# A helical minibinder against an actinomycete polyketide cyclase/dehydrase superfamily protein

A tryptophan on a helix, with phenylalanine and methionine side chains for company, gives this binding site its hydrophobic character. It belongs to the target, a polyketide cyclase/dehydrase superfamily protein from Actinomycetes, here paired with a 72-residue minibinder. All structures and binding effects described are model predictions, and experiments might show something different.

Target sequence: MSSTETFRVDATTEIRADPAAVFAYVSDLTRSGDWSPECLGGEWSEGEPSAVGSVFTAHNHREPDVVAWAPVVRGDWTTQCEVVESVAPRVFSWAMRTKDGRAQESVWSFTVEPTAGGVTLTHAFWMGELTEGMRGILHGMSDAEVKKFLDDWSDKIDGDMRQSLVRIKAALETAS

Starting binder: SEIKQALFELFLMYEQLSKEEQKQALENLAEFMAKKGVSDEEVRKILEYVKKHLGLTDEEVEELFEVFKRYK

Modelled complex:
Amino acid sequence: MSSTETFRVDATTEIRADPAAVFAYVSDLTRSGDWSPECLGGEWSEGEPSAVGSVFTAHNHREPDVVAWAPVVRGDWTTQCEVVESVAPRVFSWAMRTKDGRAQESVWSFTVEPTAGGVTLTHAFWMGELTEGMRGILHGMSDAEVKKFLDDWSDKIDGDMRQSLVRIKAALETAS
Amino acid sequence: SEIKQALFELFLMYEQLSKEEQKQALENLAEFMAKKGVSDEEVRKILEYVKKHLGLTDEEVEELFEVFKRYK
């Protein structure tokens, strides 16, 4: 549970597939290169794959023009993703990790809800309290300015998440 | 502003990056500031802010200022 969320983005889709199959696909992050706009895939580098406390090393790529402000993190980079929740076949969550091994309040998740025709799959991202440095970047902004600033961020994330869900749905419905 | 968006991204992701990736991201910020026409004085203020919060050395700040000048 986050003490204070700075923002949260959710996107949802319906998938005509068995809940266990959906969970297995989205909780195996080595398959994330199939659906993520930026993750090319990677490997489990600590612990048992998909288990709470396990770590996935992601290999990422981003072109310079994906957003108007010319992202400073671009080209190829790696990240570590620590599984913080894994309850088959319902929920799978991971936190971004610092290079020195600390899990951040920067959390991605999949939630699988069974339906009569398959599942409702929800993909979410939330971010906890900003650091002092990040808060200083927002200093002097009105509430309206802060909202617009964060909306630009959430719009990028929302677009990526919706693309991921389209690809996940296609992959799972094609395989059945 | 676009500079503040770039700073926000940098601060959000910095600790997730290797030292080599951190250096590249910082150089990308310096290049962006040059392309946006940010003044030398303002660039120095921004780099001092980055130094304070991300733990750079004075030498690293001067190196980044030189990157900015090269793209200016």

The tryptophan is the target's Trp153. The binder's first helix lies against it and against the target's Met134, Ile137 and Phe149. The second helix meets the target's stretch from Trp69 to Thr78, and the third reaches the target helix around Gly133. Each design is made from, and compared with, the best design so far, and all mutations are in the binder.

## The first helix and its flanks

The first design changes glutamine 16 to glutamate and alanine 25 to isoleucine. Gln16 rests on the target's Met96 and hydrogen-bonds to its Gln104, while Ala25 only grazes its Val72 and Val73. Predicted binding is about the same, and the starting design stays. Glu16 keeps the same partners and Ile25 sits more fully against the valines, with no evident net benefit.

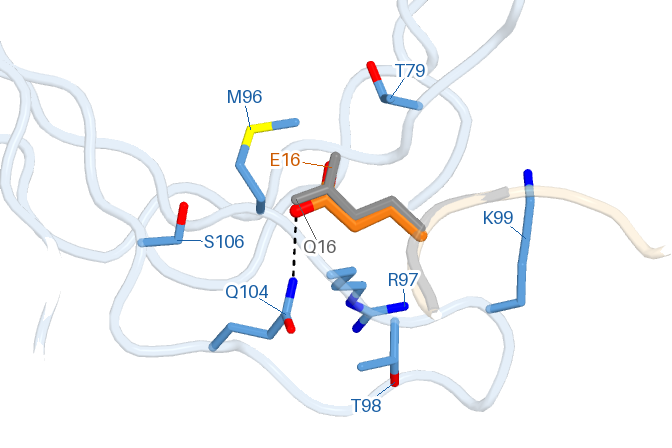
Glutamine 16 to glutamate, with the old side chain in gray, the new one in orange and target residues, including Met96 and Gln104, in blue. In every panel, a dashed line is a polar contact in that particular model; a bond that most other predictions lack is treated as absent in the text.

Next, leucine 7 to phenylalanine is paired with glutamate 9 to leucine. Leu7 touches the target's Ile137. Glu9 forms a salt bridge with the target's Arg62, hydrogen-bonds to the backbone of its Val72 and Val73, and also contacts its Pro71 and Trp153. The design is expected to bind about as well as the start and is set aside. Phe7 stays on Ile137, while Leu9 lies against the target's Trp69, Phe149 and Trp153. Hydrophobic contact may roughly repay the loss of polar bonds.

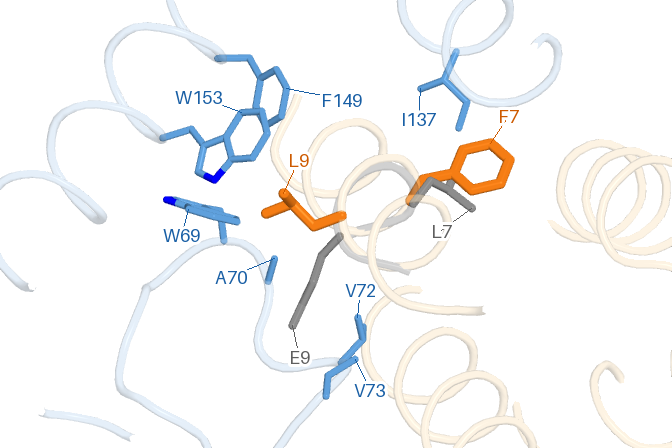
Glutamate 9 to leucine and leucine 7 to phenylalanine, with the target's Trp69, Ile137, Phe149 and Trp153.

Another design combines glutamate 15 to asparagine with leucine 17 to phenylalanine. Glu15 lies against the target's Thr98, makes a backbone-to-backbone hydrogen bond with its Lys99 and pairs with its Arg102. Leu17, in the loop after the first helix, touches the target's Val73 and Trp77. The prediction hardly moves, so neither mutation is kept. Phe17 meets the same residues, and Asn15 gives up only the salt bridge, which may therefore be dispensable.

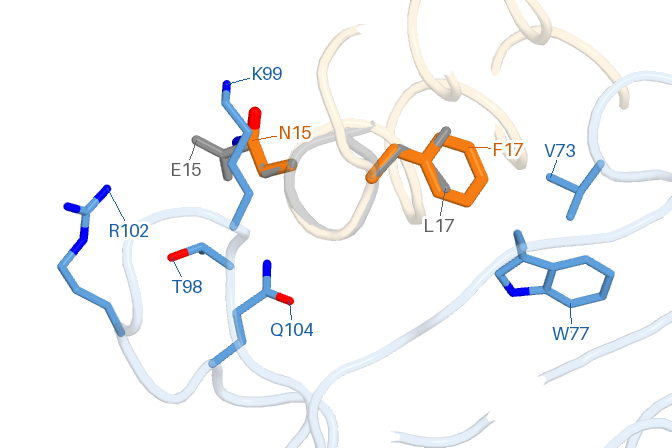
Glutamate 15 to asparagine and leucine 17 to phenylalanine, near the target's Val73, Trp77, Thr98 and Arg102.

Leucine 17 to phenylalanine returns, now with glutamine 24 to arginine. Leu17 sits on the target's Val73 and Trp77, whereas Gln24, in the second helix, has no lasting contact with the target. This is a better predicted binder and becomes the best design so far. Phe17 retains both neighbors, and Arg24 hydrogen-bonds to the backbone of the target's Asp76. Arginine's long reach is a plausible explanation, although it is never tried without Phe17.

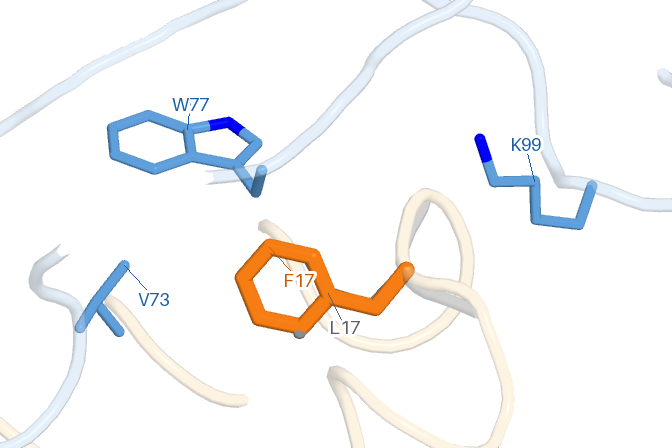
Leucine 17 to phenylalanine beside the target's Val73, Trp77 and Lys99.

## The target's Val72 loop and Thr98 edge

With Phe17 and Arg24 in place, the mutations are alanine 6 to leucine and leucine 29 to phenylalanine. Both original residues contact the target's Val72, from the first and second helices respectively. The result is expected to be a weaker binder and is dropped. Leu6 spreads over the target's Trp69, Pro71 and Val72, and Phe29 stays on Val72, but the binder's Lys4, Gln5 and Phe8 lose contact with the target's Phe149, Trp153 and Met127, respectively. The added bulk may nudge the first helix out of position.

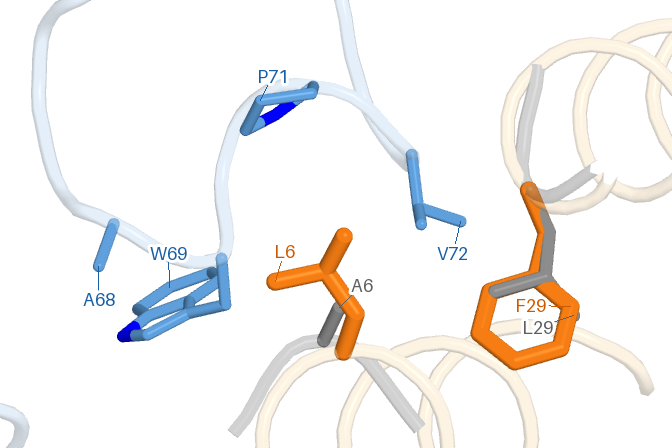
Alanine 6 to leucine and leucine 29 to phenylalanine around the target's Trp69, Pro71 and Val72.

Glutamate 15 to tyrosine and leucine 29 to valine replace the salt-bridge partner of the target's Arg102 and a neighbor of its Val72. Expected binding is essentially unchanged, and the pair is not carried forward. Tyr15 holds on to the target's Thr98 and Lys99 without the salt bridge. Val29 still reaches Val72, so a smaller side chain seems sufficient there.

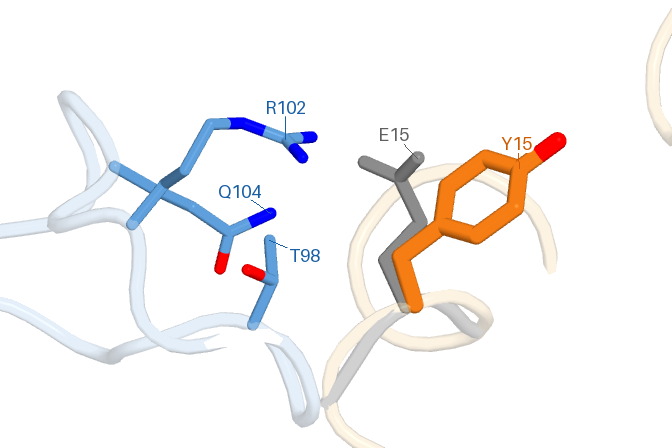
Glutamate 15 to tyrosine, with the target's Thr98, Arg102 and Gln104.

Glutamate 15 to glutamine then accompanies asparagine 28 to phenylalanine. Glu15 pairs with the target's Arg102, and Asn28, in the second helix, hydrogen-bonds to the target's Arg74 and Val72 backbone. The design is a comparable predicted binder and is not adopted. The salt bridge and Asn28's hydrogen bonds disappear, but Phe28 lies against Val72 and Arg74. Those polar bonds may be worth little in competition with water, or the ring may compensate.

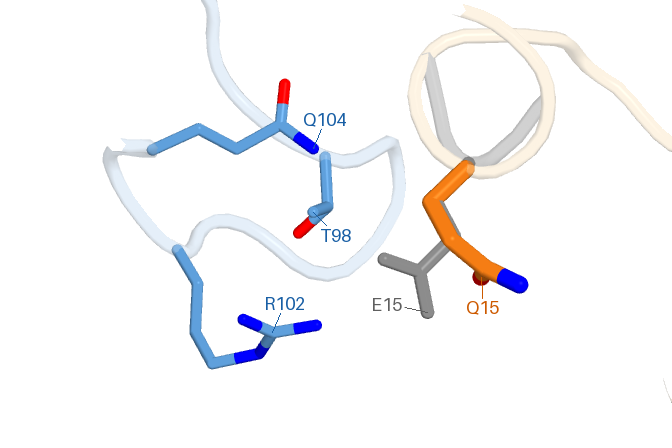
Glutamate 15 to glutamine near the target's Thr98, Arg102 and Gln104.

## The target's Ile137 helix and aromatic patch

Lysine 4 to arginine and phenylalanine 11 to glutamate both alter the first helix. Lys4 touches the target's Ile137 and Phe149, and Phe11 covers its Gly133, Met134 and Ile137. Predicted binding holds level, leaving the best design so far in place. Arg4 adds a hydrogen bond to the Ile137 backbone. Glu11 lets go of Ile137, but the binder's Tyr49 now touches it, and these changes may offset each other.

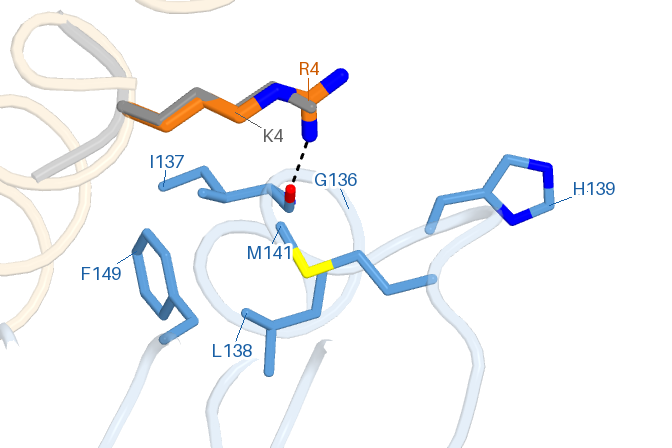
Lysine 4 to arginine among the target's Ile137, Met141 and Phe149.

The following design carries glutamate 9 to phenylalanine and histidine 53 to aspartate. At this stage Glu9 pairs with the target's Arg62 and touches its Trp69 and Val73, while His53, in the third helix, rests on its Glu132 and Gly133. A poorer predicted binder results, and it is discarded. Phe9 contacts the target's Trp69, Phe149 and Trp153, and Asp53 hydrogen-bonds to the Gly133 backbone. A rigid ring may fit the patch awkwardly, or the new carboxylate may be repelled by Glu132.

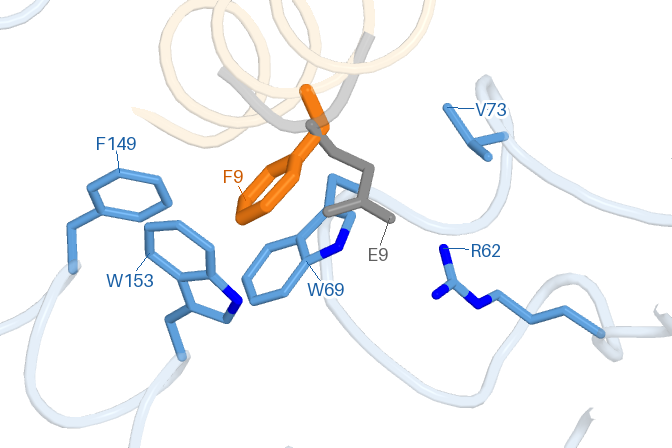
Glutamate 9 to phenylalanine, with the target's Arg62, Trp69, Phe149 and Trp153.

Phenylalanine 11 to leucine and glutamate 15 to threonine change residues that rest on the target's Ile137 helix and Thr98 edge, respectively. The design is expected to be neither a stronger nor a weaker binder, and is not retained. Leu11 preserves the contacts with the target's Gly133, Met134 and Ile137, suggesting that a ring is unnecessary. Thr15 exchanges the salt bridge for a hydrogen bond to the target's Gln104.

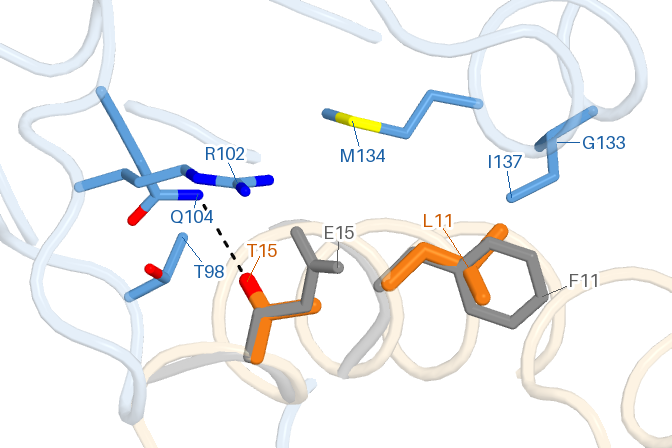
Glutamate 15 to threonine and phenylalanine 11 to leucine, with the target's Thr98, Gln104, Met134 and Ile137.

Glutamate 9 to methionine comes with alanine 25 to isoleucine. Glu9 again starts beside the target's Arg62, Trp69 and Val73, and Ala25 merely brushes its Val72. This design is expected to be a stronger binder, and both mutations are carried forward. Met9 settles against the target's Trp69, Phe149 and Trp153, while Ile25 remains marginal. The binder's Ser1 and Lys4 gain hydrogen bonds to the target's Glu145 and Gly140 backbone, respectively, although Lys4 leaves its earlier neighbors. Since leucine and phenylalanine reach the same rings without a gain, methionine's flexibility may provide a better fit, though Ile25 could also contribute.

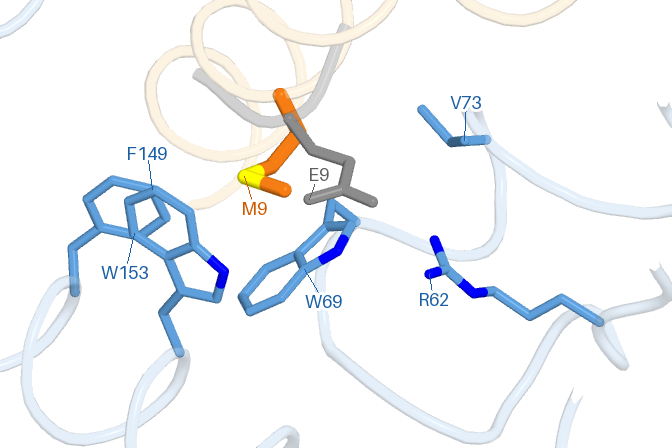
Glutamate 9 to methionine, with the target's Arg62, Trp69, Phe149 and Trp153.

From this design, methionine 9 to phenylalanine and leucine 29 to valine alter the contacts with the target's aromatic patch and its Val72. The outcome is a poorer predicted binder, so Met9 and Leu29 stay. Both new side chains keep the old partners, but the binder's Ala6 and Leu10 lose touch with the target's Trp69 and Val72. Because Val29 is tolerated in an earlier pairing, suspicion falls on the bulk and stiffness of Phe9.

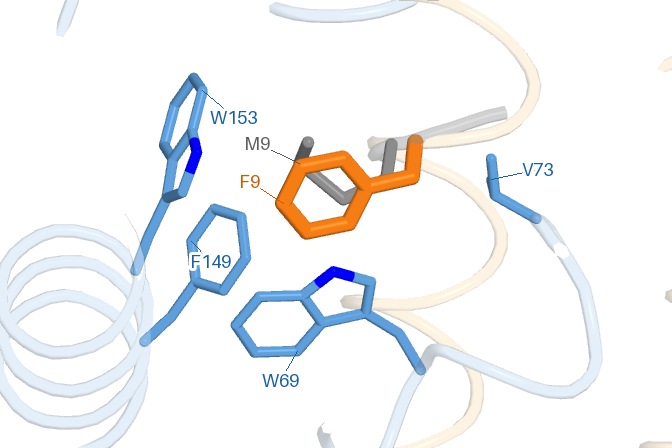
Methionine 9 to phenylalanine among the target's Trp69, Val73, Phe149 and Trp153.

## The polar edge and the binder's third helix

Glutamate 15 to tryptophan is combined with isoleucine 25 to valine. Glu15 engages the target's Thr98, Lys99 and Arg102, and Ile25 skims its Val72. There is no appreciable change in predicted binding, and neither mutation is taken up. Val25 is just as peripheral, and Trp15 keeps the Thr98 contact and the Lys99 backbone bond. That bond requires no particular side chain, which may explain the tolerance.

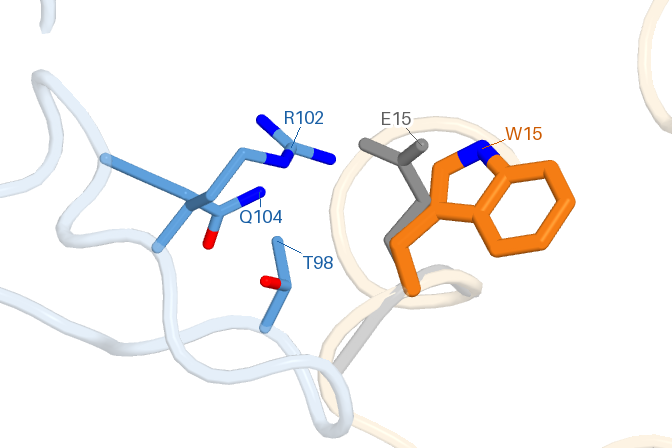
Glutamate 15 to tryptophan beside the target's Thr98, Arg102 and Gln104.

Methionine 9 to phenylalanine is next joined by tyrosine 49 to phenylalanine. Met9 occupies the aromatic patch. Tyr49 lies along the target's Gly133, Gly136 and Ile137, hydrogen-bonding to the backbone of Gly133 and Ile137. The design is expected to be a weaker binder and is left behind. Phe9 lacks the contact with the target's Phe149, and Phe49 stays in place but has no hydroxyl for the backbone bonds. Either loss could matter.

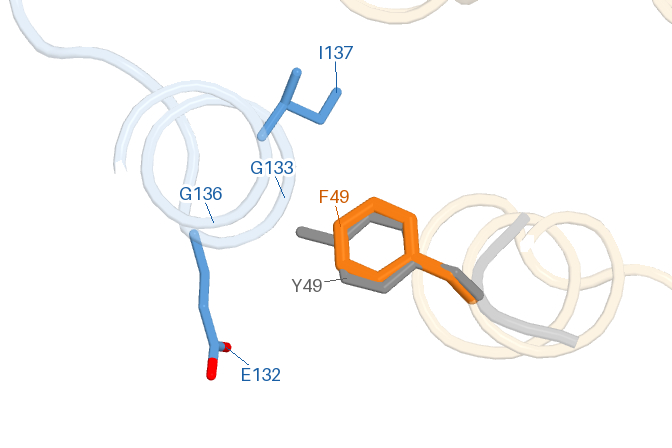
Tyrosine 49 to phenylalanine, with the target's Glu132, Gly133, Gly136 and Ile137.

Phenylalanine 11 to leucine and tyrosine 49 to glutamate both replace rings lying on the target's Gly133 and Ile137. This gives a poorer predicted binder, which is not kept. Leu11 maintains its predecessor's contacts, but Glu49 finds no stable partner, and the binder's Leu7 and His53 part from the target's Ile137 and Glu132. As Leu11 is tolerated earlier, losing the tyrosine is the likelier cause. Glycines leave a flat stretch of exposed backbone that should suit a ring better than a carboxylate.

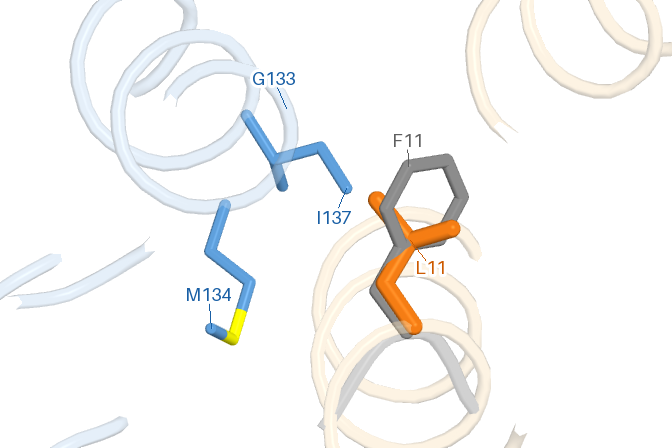
Phenylalanine 11 to leucine against the target's Gly133, Met134 and Ile137.

Glutamate 15 to serine is tried with glutamate 21 to tyrosine. Glu15 holds the target's Thr98 edge, while Glu21, in the second helix, lies on the target's Trp77 and hydrogen-bonds to its Thr78 backbone. The design is a far poorer predicted binder and is rejected. The binder shifts on the target: Tyr21 meets the target's Pro71, Ser15 only grazes its Val73, Trp77 and Met96, and the binder's Arg24 loses its backbone bond. Given the range of residues accepted at position 15, Glu21 may be an anchor, although a role for serine is not excluded.

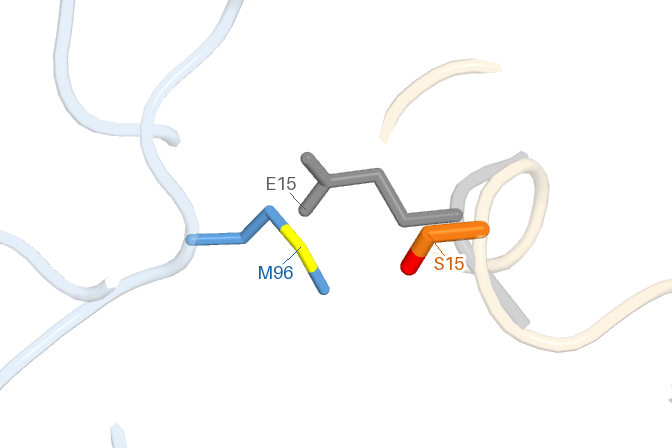
Glutamate 15 to serine near the target's Met96, with the old binder laid onto the new pose.

## The target's Phe149 and neighboring methionines

Glutamine 5 to proline and leucine 12 to methionine both fall in the first helix. Gln5 touches the target's Phe149, and Leu12 sits among its Met127, Met134 and Trp153. The pair yields a better predicted binder and is kept. Pro5 contacts the target's Met141 as well as Phe149, and Met12 keeps leucine's neighbors. Proline is most easily accommodated near the start of a helix, where it may supply useful nonpolar surface, and methionine may adapt better to its pocket. Their contributions cannot be separated.

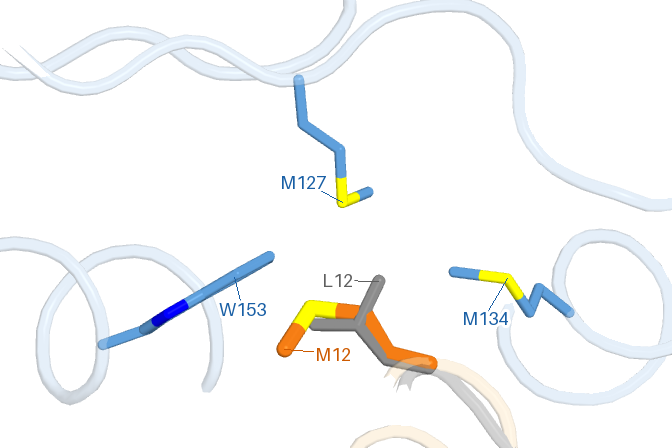
Leucine 12 to methionine among the target's Met127, Met134 and Trp153.

## The whole interface

That design is the best overall and is expected to be a much stronger binder than the start, with a confidently predicted interface. It differs from the start by Pro5, Met9, Met12, Phe17, Arg24 and Ile25.

Final binder: SEIKPALFMLFMMYEQFSKEEQKRILENLAEFMAKKGVSDEEVRKILEYVKKHLGLTDEEVEELFEVFKRYK

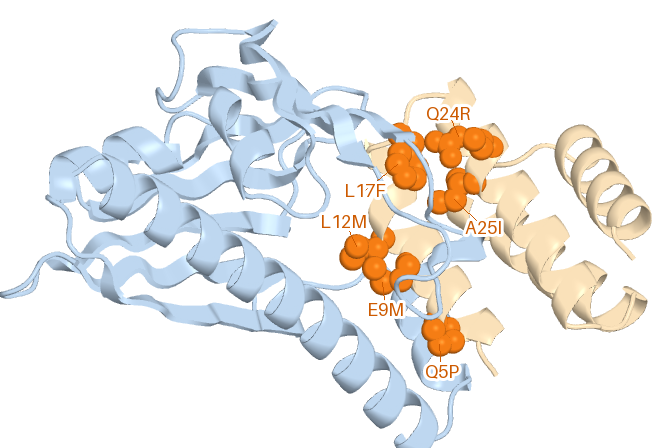
The final complex, with the target in pale blue, the binder in pale orange and the side chains that differ from the start as orange spheres.

The predictions favor a first helix with a hydrophobic, adaptable face. Binder Met9 lies against the target's Trp69, Phe149 and Trp153, supported by Pro5 and Met12. Binder Phe8 is also embedded in this surface, although no design varies it.

On either side, the predictions favor side chains that hydrogen-bond to the target's backbone: binder Glu21 to Thr78, binder Arg24 to Arg74 and Asp76, and binder Tyr49 to Gly133 and Ile137. Binder Phe17 adds a hydrophobic contact with the target's Trp77. Binder positions 11, 15 and 25 appear more permissive, and the salt bridges to the target's Arg62 and Arg102 seem expendable.

The changes to avoid, all inferred from paired mutations, are phenylalanine at binder position 9, added bulk at positions 6 and 29 together, and the loss of Tyr49 or Glu21. Overall, the predictions favor a flexible nonpolar fit around the target's Trp153, with the backbone hydrogen bonds on both flanks intact.